# A nanobody at a helix and loop of a DUF2380 protein

The starting design was a nanobody set against a helix and the following loop of a DUF2380 domain-containing protein from Acidobacteriota. Every structure here, and every gain, loss or lack of change, was estimated by computation rather than measured.

Target sequence: MRRASVWLVMVCALSGCASDPVPFTDAKAQTLEFIGWEQEIRLTPQQEAVKRAALEALPAACCGDNSAYTCCCPCNLSRSIWGLSQYLVAKQNYSASQVKDKVSEWVAFVNPKGFSGDSCYRGGCPRPFSENGCGGMNPNQVSF

Starting nanobody sequence: EVQLVESGGGLVQAGGSLRLSCVASGIDISSHWLAWYRQPPGNERDWVATIVNEREYYADSVKGRFTVSRDNAKNTLYLQMNSLEPEDTATYYCWDFQYNIWGQGTLVTVSS

Predicted structure:
């Protein structure tokens, strides 16, 4: 019997970490995984409306005159946000509010310093995450 | 309507401590990505710390000295600053990612 696990699960379940369908642990590996979800997961019009509502409520991390839904370049960060959102809506039945919060956690995990609002316009799309960039433009190769 | 207001800045001797507060109004920040930044005199704004859910992140220059925390009941973000150094002198700002809003800043001066 896992009494210590029950205690940890109960505490994490109240905070959501143990029941989290997508725990963030590896920015590089999970960026690639989420980009794959963007390519694989197709949304119904109703599901697309949920994704749109969530992501239009967030600023684009890299360009201050766009939302996270549109973003000014299809960089690896943007693709990962779209793919994560698609998975949460289609496979986990997340609401727009839940997607918004989970995506915010993802962007903070990838770059806890945050991005300047003009990263995209300052050449950020091809730069690695470590240089306040968006992880590159090649969906098969994330630049760290 | 939506506001972040920092307080708790002031003059402190090197080695001392301060606690900054950032009170949010018009929004519930309990699940938000919140951060502290600072702008030293004559310099650019630098990241200090981030809190989102159970995760805390710190700039290397403040690790072990500063602690970010949140009180959901008071809708308030905190920065506990210990072992302050003159290099910590700056205006400190809080930031909410979801609304992309900043506070007005609170000045911290660390005298040697």
């Amino acid at each position: 019997m896992r009494r210590a696990s029950v205690w940890l699960v109960m505490v994490c379940a109240l905070s959501g970490c143990a029941s989290d369908p997508v725990p963030f642990t590896d920015a590089k590996a999970q960026t690639l995984e989420f980009i794959g979800w963007e390519q694989e997961i197709r949304l119904t019009p109703q599901q697309e409306a949920v994704k749109r509502a969530a992501l239009e409520a967030l600023p684009a991390a890299c360009c201050g005159d766009n939302s996270a839904y549109t973003c000014c370049c299809p960089c690896n960060l943007s693709r990962s946000i779209w793919g994560l959102s698609q998975y949460l809506v289609a496979k986990q039945n997340y609401s727009a509010s839940q997607v918004k919060d989970k995506v915010s956690e993802w962007v903070a995990f990838v770059n806890p310093k945050g991005f300047s609002g003009d990263s995209c316009y300052r050449g950020g799309c091809p730069r690695p995450f470590s240089e306040n960039g968006c992880g590159g433009m090649n969906p098969n190769q994330v630049s760290f | 309507e939506v506001q972040l207001v920092e307080s708790g800045g002031g003059l402190v001797q090197a080695g001392g401590s301060l606690r900054l507060s950032c009170v949010a109004s018009g929004i519930d920040i309990s699940s938000h990505w919140l951060a502290w930044y600072r702008q030293p005199p004559g310099n650019e704004r630098d990241w200090v710390a981030t809190i989102v859910n159970e995760r805390e992140y710190y700039a290397d220059s403040v690790k072990g000295r500063f602690t970010v925390s949140r009180d959901n009941a008071k809708n308030t973000l905190y920065l506990q600053m210990n072992s302050l150094e003159p290099e910590d002198t700056a205006t400190y700002y809080c930031w909410d990612f979801q609304y992309n809003i900043w506070g007005q800043g609170t000045l911290v001066t660390v005298s040697s």

Numbering runs sequentially along each chain, not by an antibody scheme. The binder's CDR1 and CDR2 met the target helix spanning Lys100 to Phe109 and the loop around Pro112, whose backbone also formed hydrogen bonds with framework residues Tyr37 and Trp47. CDR3 reached the helix and a second target loop at Leu58 and Pro59. Each design was compared with the baseline, the best design up to that point, and its replacements were kept only if it became the new baseline.

## The two proline-containing loops

The replacement p.Tyr57Leu removed a CDR2 ring that rested on target Pro112. It was predicted to impair binding severely. No reliable pose emerged, suggesting that a branched aliphatic chain could not substitute for the flat ring.

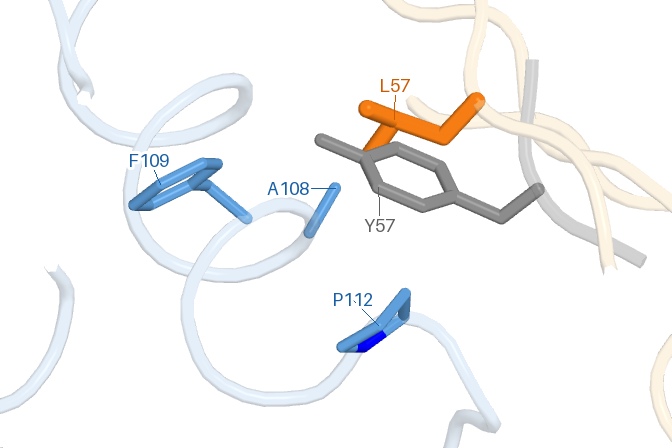
The p.Tyr57Leu replacement near target Ala108, Phe109 and Pro112, with the old side chain gray, the new one orange and target residues blue. Here and below, any dashes link polar atoms that lie close in one sampled model; only those that persist from model to model count as bonds in the text.

In p.Tyr57Phe + p.Asn100His, the same tyrosine changed along with a CDR3 asparagine that touched target Pro59. This design was far inferior by the score. Its placement was uncertain, and the two effects could not be separated.

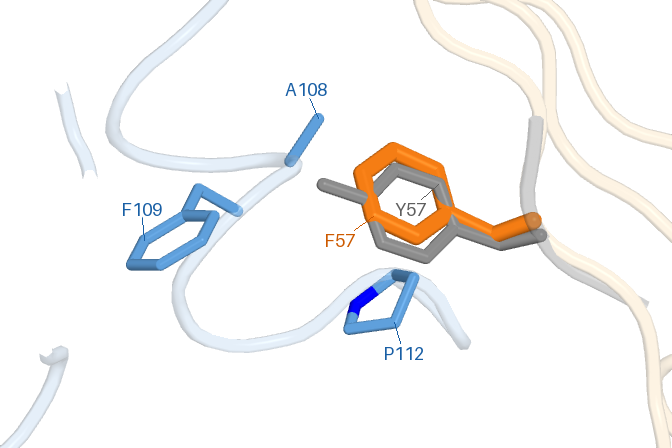
The p.Tyr57Phe replacement beside target Ala108, Phe109 and Pro112.

Binder Phe97 lay against target Leu58, Pro59 and Ser104. Enlarging it by p.Phe97Trp was computed to be favorable, and this design became the baseline. Tryptophan kept Leu58 and Pro59 and reached Val107 in place of Ser104. Elsewhere, binder Tyr57 gained contact with target Ala108, and binder Trp95 with target Gly114. The larger ring probably bridged the nonpolar surfaces of loop and helix more fully.

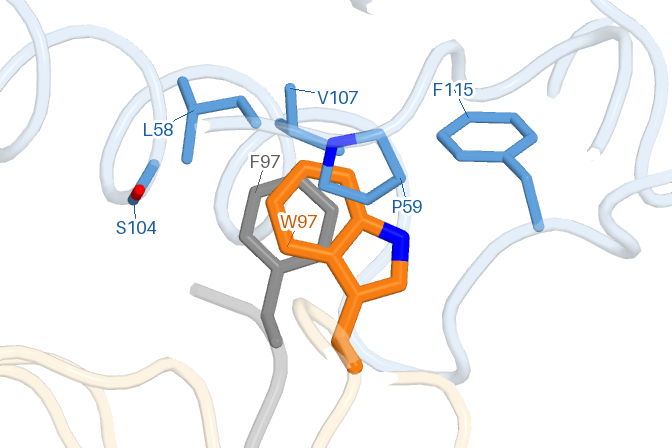
The p.Phe97Trp replacement among target Leu58, Pro59, Ser104 and Val107.

On this baseline, where binder Tyr57 covered target Ala108, Phe109 and Pro112, p.Tyr57Leu was tried again. The predicted effect was strongly negative. The complex could not be modelled with confidence, so the tryptophan apparently did not compensate for losing this ring.

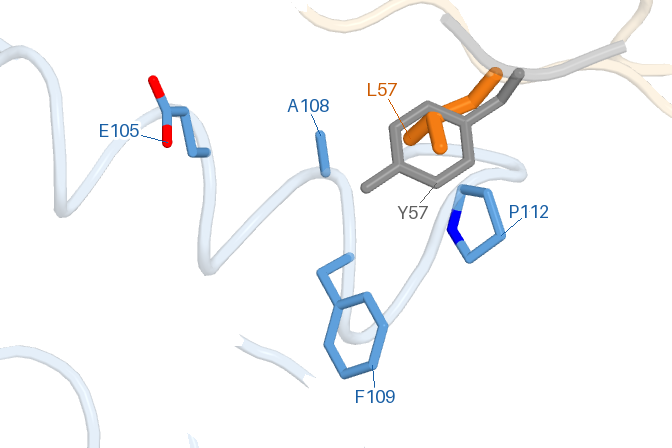
The p.Tyr57Leu replacement facing target Glu105, Ala108, Phe109 and Pro112.

With p.Tyr57Ala, the side chain covering those three residues shrank to a methyl group. Affinity was expected to fall sharply. No dependable pose was found; alanine was presumably too short to span the patch.

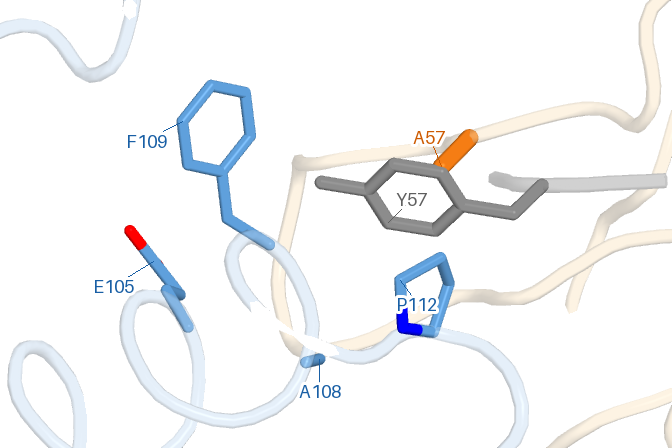
The p.Tyr57Ala replacement near target Glu105, Ala108, Phe109 and Pro112.

Binder Thr50, hydrogen-bonded to the backbone of target Pro112, was changed by p.Thr50Tyr. The result was computed to be highly unfavorable, with no settled binding arrangement. Tyrosine also has a hydroxyl, but holds it much farther out, on a ring that probably crowded the loop.

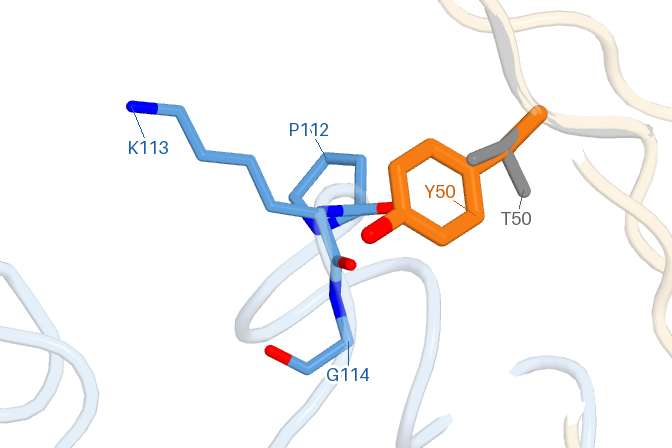
The p.Thr50Tyr replacement laid onto the baseline pose beside target Pro112, Lys113 and Gly114.

The pair p.Asp28Thr + p.Trp97Leu altered a CDR1 aspartate with no persistent target contact and the tryptophan spanning target Leu58, Pro59 and Val107. It was inferior by the score. Thr28 made no lasting contact either, while Leu97 retained only Pro59. Lost nonpolar coverage was the likely cause, although neither replacement was tested alone.

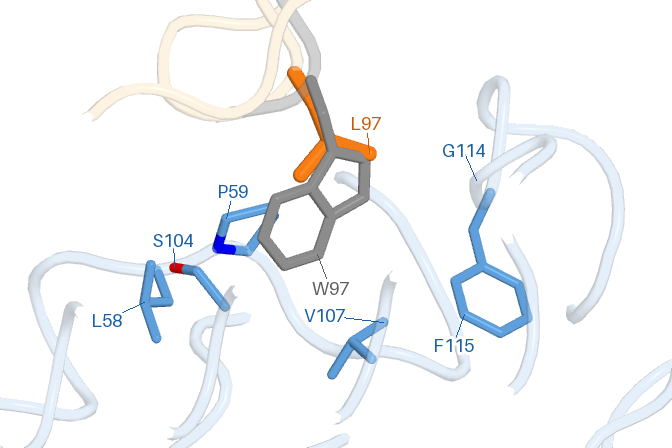
The p.Trp97Leu replacement near target Leu58, Pro59 and Val107.

In p.Trp33Thr + p.Thr50Ile, the binder gave up a ring lying on target Ala108, Pro112 and Gly114, and the hydroxyl beside the Pro112 backbone. A large reduction in affinity was expected. The binder could not be placed reliably, and either the lost packing or the lost hydrogen bond might have been responsible.

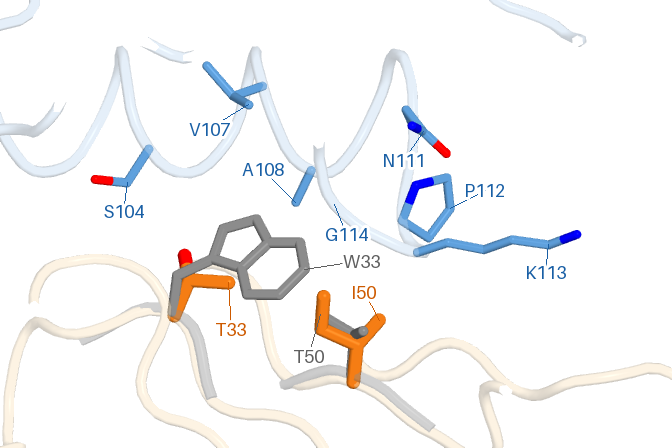
The p.Trp33Thr + p.Thr50Ile replacements laid onto the baseline pose near target Ala108, Pro112 and Gly114.

## CDR2 along the helix

Next came p.Asn53His + p.Arg55Lys. Binder Asn53 touched and hydrogen-bonded to target Glu105, while binder Arg55 formed a salt bridge with Glu105 but lay near the like charge of target Lys102. The pair was predicted to improve binding, and both replacements joined the baseline. His53 preserved the Glu105 interactions and added contact with target Asp101, whereas Lys55 had no steady partner. Broader contact by histidine or relief of repulsion may have outweighed the lost salt bridge, but neither replacement could be credited individually.

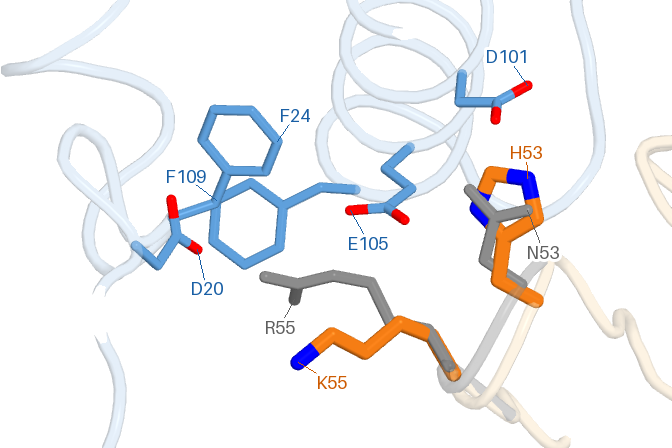
The p.Asn53His + p.Arg55Lys replacements with target Phe24, Asp101, Glu105 and Phe109.

The replacement p.Tyr57His offered a different ring to target Ala108, Phe109 and Pro112, where tyrosine had rested. It proved far inferior by the score and yielded no trustworthy pose. Imidazole was probably too small and polar for this nonpolar patch.

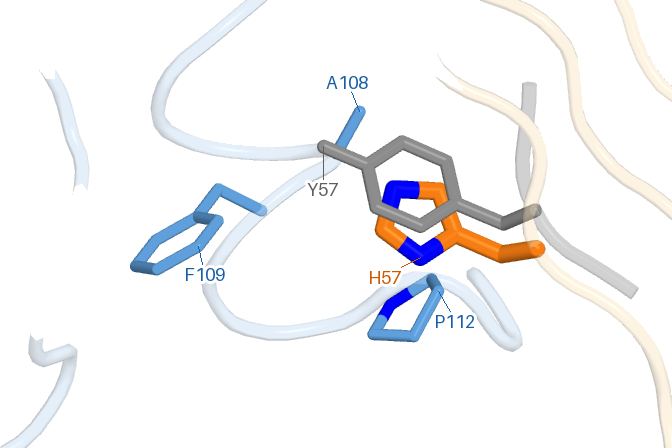
The p.Tyr57His replacement beside target Ala108, Phe109 and Pro112.

Binder Val52 sat against target Ser104 and Glu105 before p.Val52Glu introduced a charge there. The predicted effect was markedly negative, and the pose was unresolved. A carboxylate would likely have been costly to bury and repelled by Glu105.

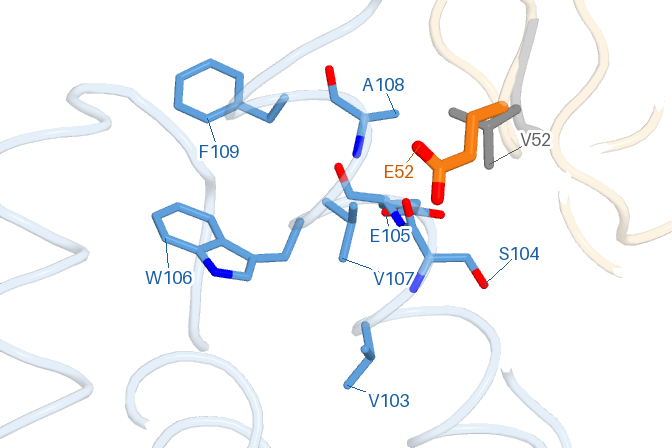
The p.Val52Glu replacement laid onto the baseline pose near target Ser104, Glu105 and Ala108.

## The junction of helix and loop

Binder Trp33 contacted target Val107, Ala108, Pro112 and Gly114. The smaller ring of p.Trp33Phe was expected to enhance affinity, and it was carried into the baseline. Phenylalanine held all four contacts, and binder Val52 gained one with target Ala108. The compact ring may have let CDR2 settle closer to the helix.

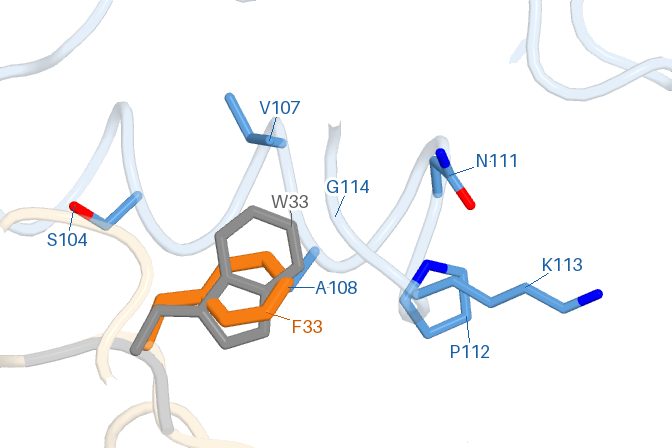
The p.Trp33Phe replacement among target Val107, Ala108, Pro112 and Gly114.

Tested alone, p.Tyr57Phe removed just the hydroxyl from the ring covering target Ala108, Phe109 and Pro112. This was computed to be unfavorable. Phenylalanine retained all three partners, so the contacts did not explain the decline. Still, the loss was milder than with leucine, alanine or histidine, consistent with a need for a six-membered ring.

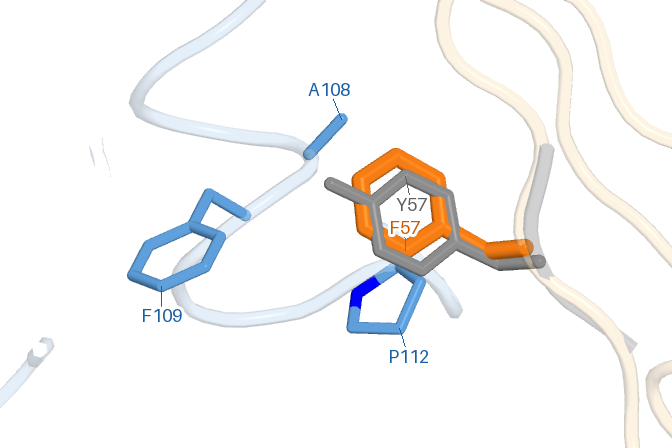
The p.Tyr57Phe replacement against target Ala108, Phe109 and Pro112.

With p.Thr50His, the binder exchanged a threonine that both touched target Pro112 and bonded to its backbone. Binding was predicted to be greatly impaired, and no credible pose was obtained. Like tyrosine, histidine can form hydrogen bonds but was probably too bulky here.

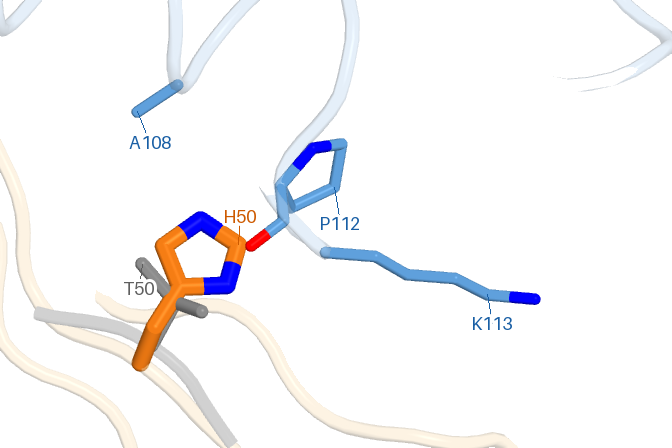
The p.Thr50His replacement laid onto the baseline pose near target Ala108, Pro112 and Lys113.

The replacement p.Phe33Lys put a flexible, charged chain where the ring had met target Val107, Ala108, Pro112 and Gly114. It was expected to reduce affinity substantially. The binding geometry was uncertain, plausibly because these residues offered no acidic partner for a buried amine.

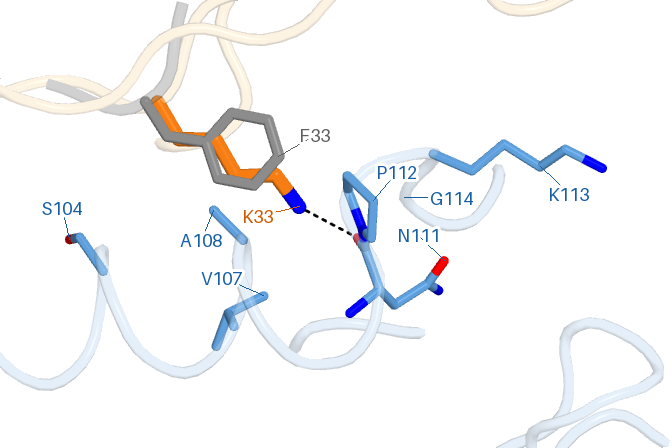
The p.Phe33Lys replacement near target Val107, Ala108, Pro112 and Gly114.

In p.Ser31Leu + p.Phe33Tyr, a serine hydrogen-bonded to target Asp101 became nonpolar, and the ring at the junction gained a hydroxyl. The combination was computed to be very unfavorable, without a well-defined pose. The lost bond, a buried hydroxyl or both could have accounted for this.

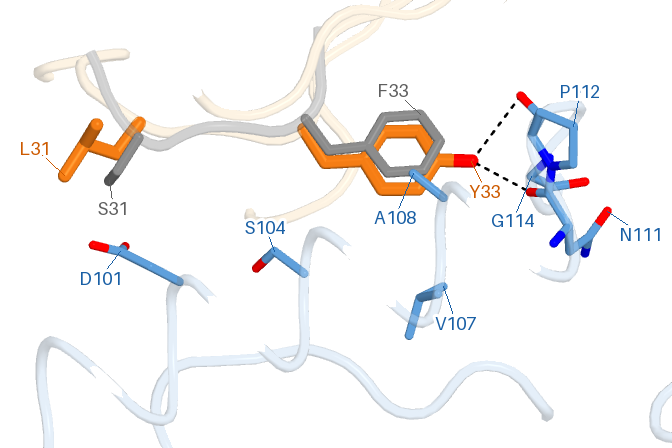
The p.Ser31Leu + p.Phe33Tyr replacements near target Asp101, Val107, Ala108 and Pro112.

The pair p.Phe33Ser + p.Gln98Asp changed the same ring and a CDR3 glutamine that touched target Leu58 and hydrogen-bonded to target Ser104. By the score, the design was much inferior. No convincing complex formed in the model. Serine may have left a cavity, and the shorter, charged aspartate may have missed the glutamine's partners.

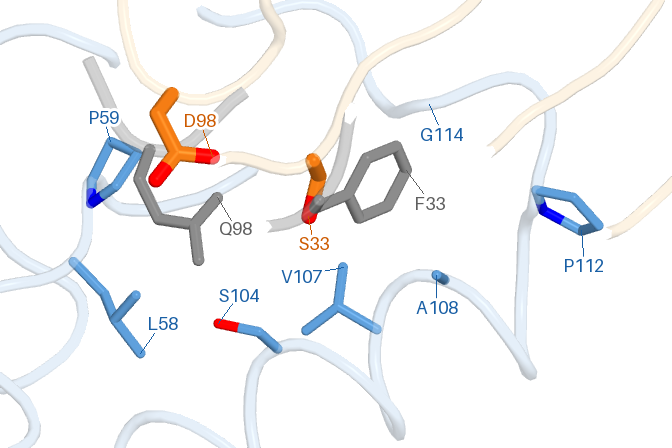
The p.Phe33Ser + p.Gln98Asp replacements near target Leu58, Ser104, Val107 and Pro112.

In p.Phe33Arg, arginine replaced the ring contacting target Val107, Ala108, Pro112 and Gly114. The predicted effect was large and negative. Arginine kept Val107 and Ala108 and hydrogen-bonded to the backbone of target Asn111, but lost Pro112 and Gly114. The new bond apparently could not repay the lost packing and the cost of a charge in nonpolar surroundings.

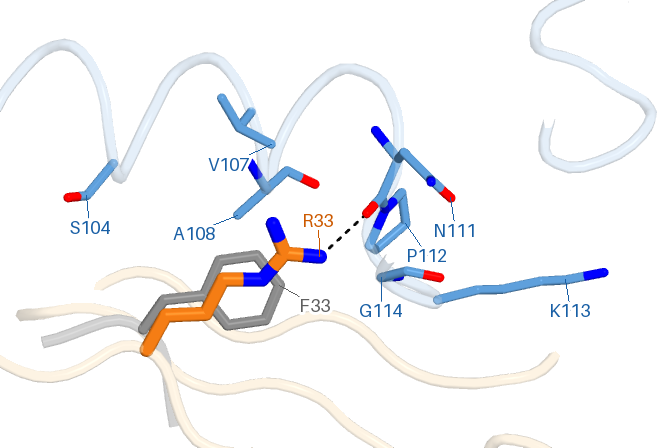
The p.Phe33Arg replacement with target Val107, Ala108, Asn111, Pro112 and Gly114.

## The interface as a whole

The best design carried p.Trp33Phe + p.Asn53His + p.Arg55Lys + p.Phe97Trp. It was far superior to the start by the score, and its interface was predicted with confidence.

Final nanobody sequence: EVQLVESGGGLVQAGGSLRLSCVASGIDISSHFLAWYRQPPGNERDWVATIVHEKEYYADSVKGRFTVSRDNAKNTLYLQMNSLEPEDTATYYCWDWQYNIWGQGTLVTVSS

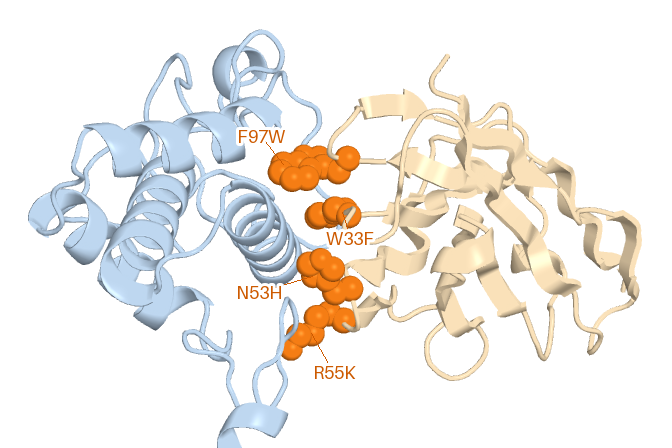
The final complex, with the target pale blue, the binder pale orange and side chains that differ from the start as orange spheres.

The predictions favored three aromatic residues on the binder, each matched to its site: phenylalanine at 33 between target Val107, Ala108, Pro112 and Gly114; tyrosine at 57 over target Ala108, Phe109 and Pro112; and tryptophan at 97 between the helix and target Leu58 and Pro59. Bigger was not always favored, since the best design grew at 97 but shrank at 33.

Around these, they favored a small hydroxyl-bearing side chain at binder position 50, a compact nonpolar one at 52, and His53 together with Lys55. Binder Ser31, Tyr37 and Gln98 supplied hydrogen bonds in the final model, though none was tested alone. The predictions argued against positive charge at 33, negative charge at 52, rings at 50 and every substitute tried for Tyr57.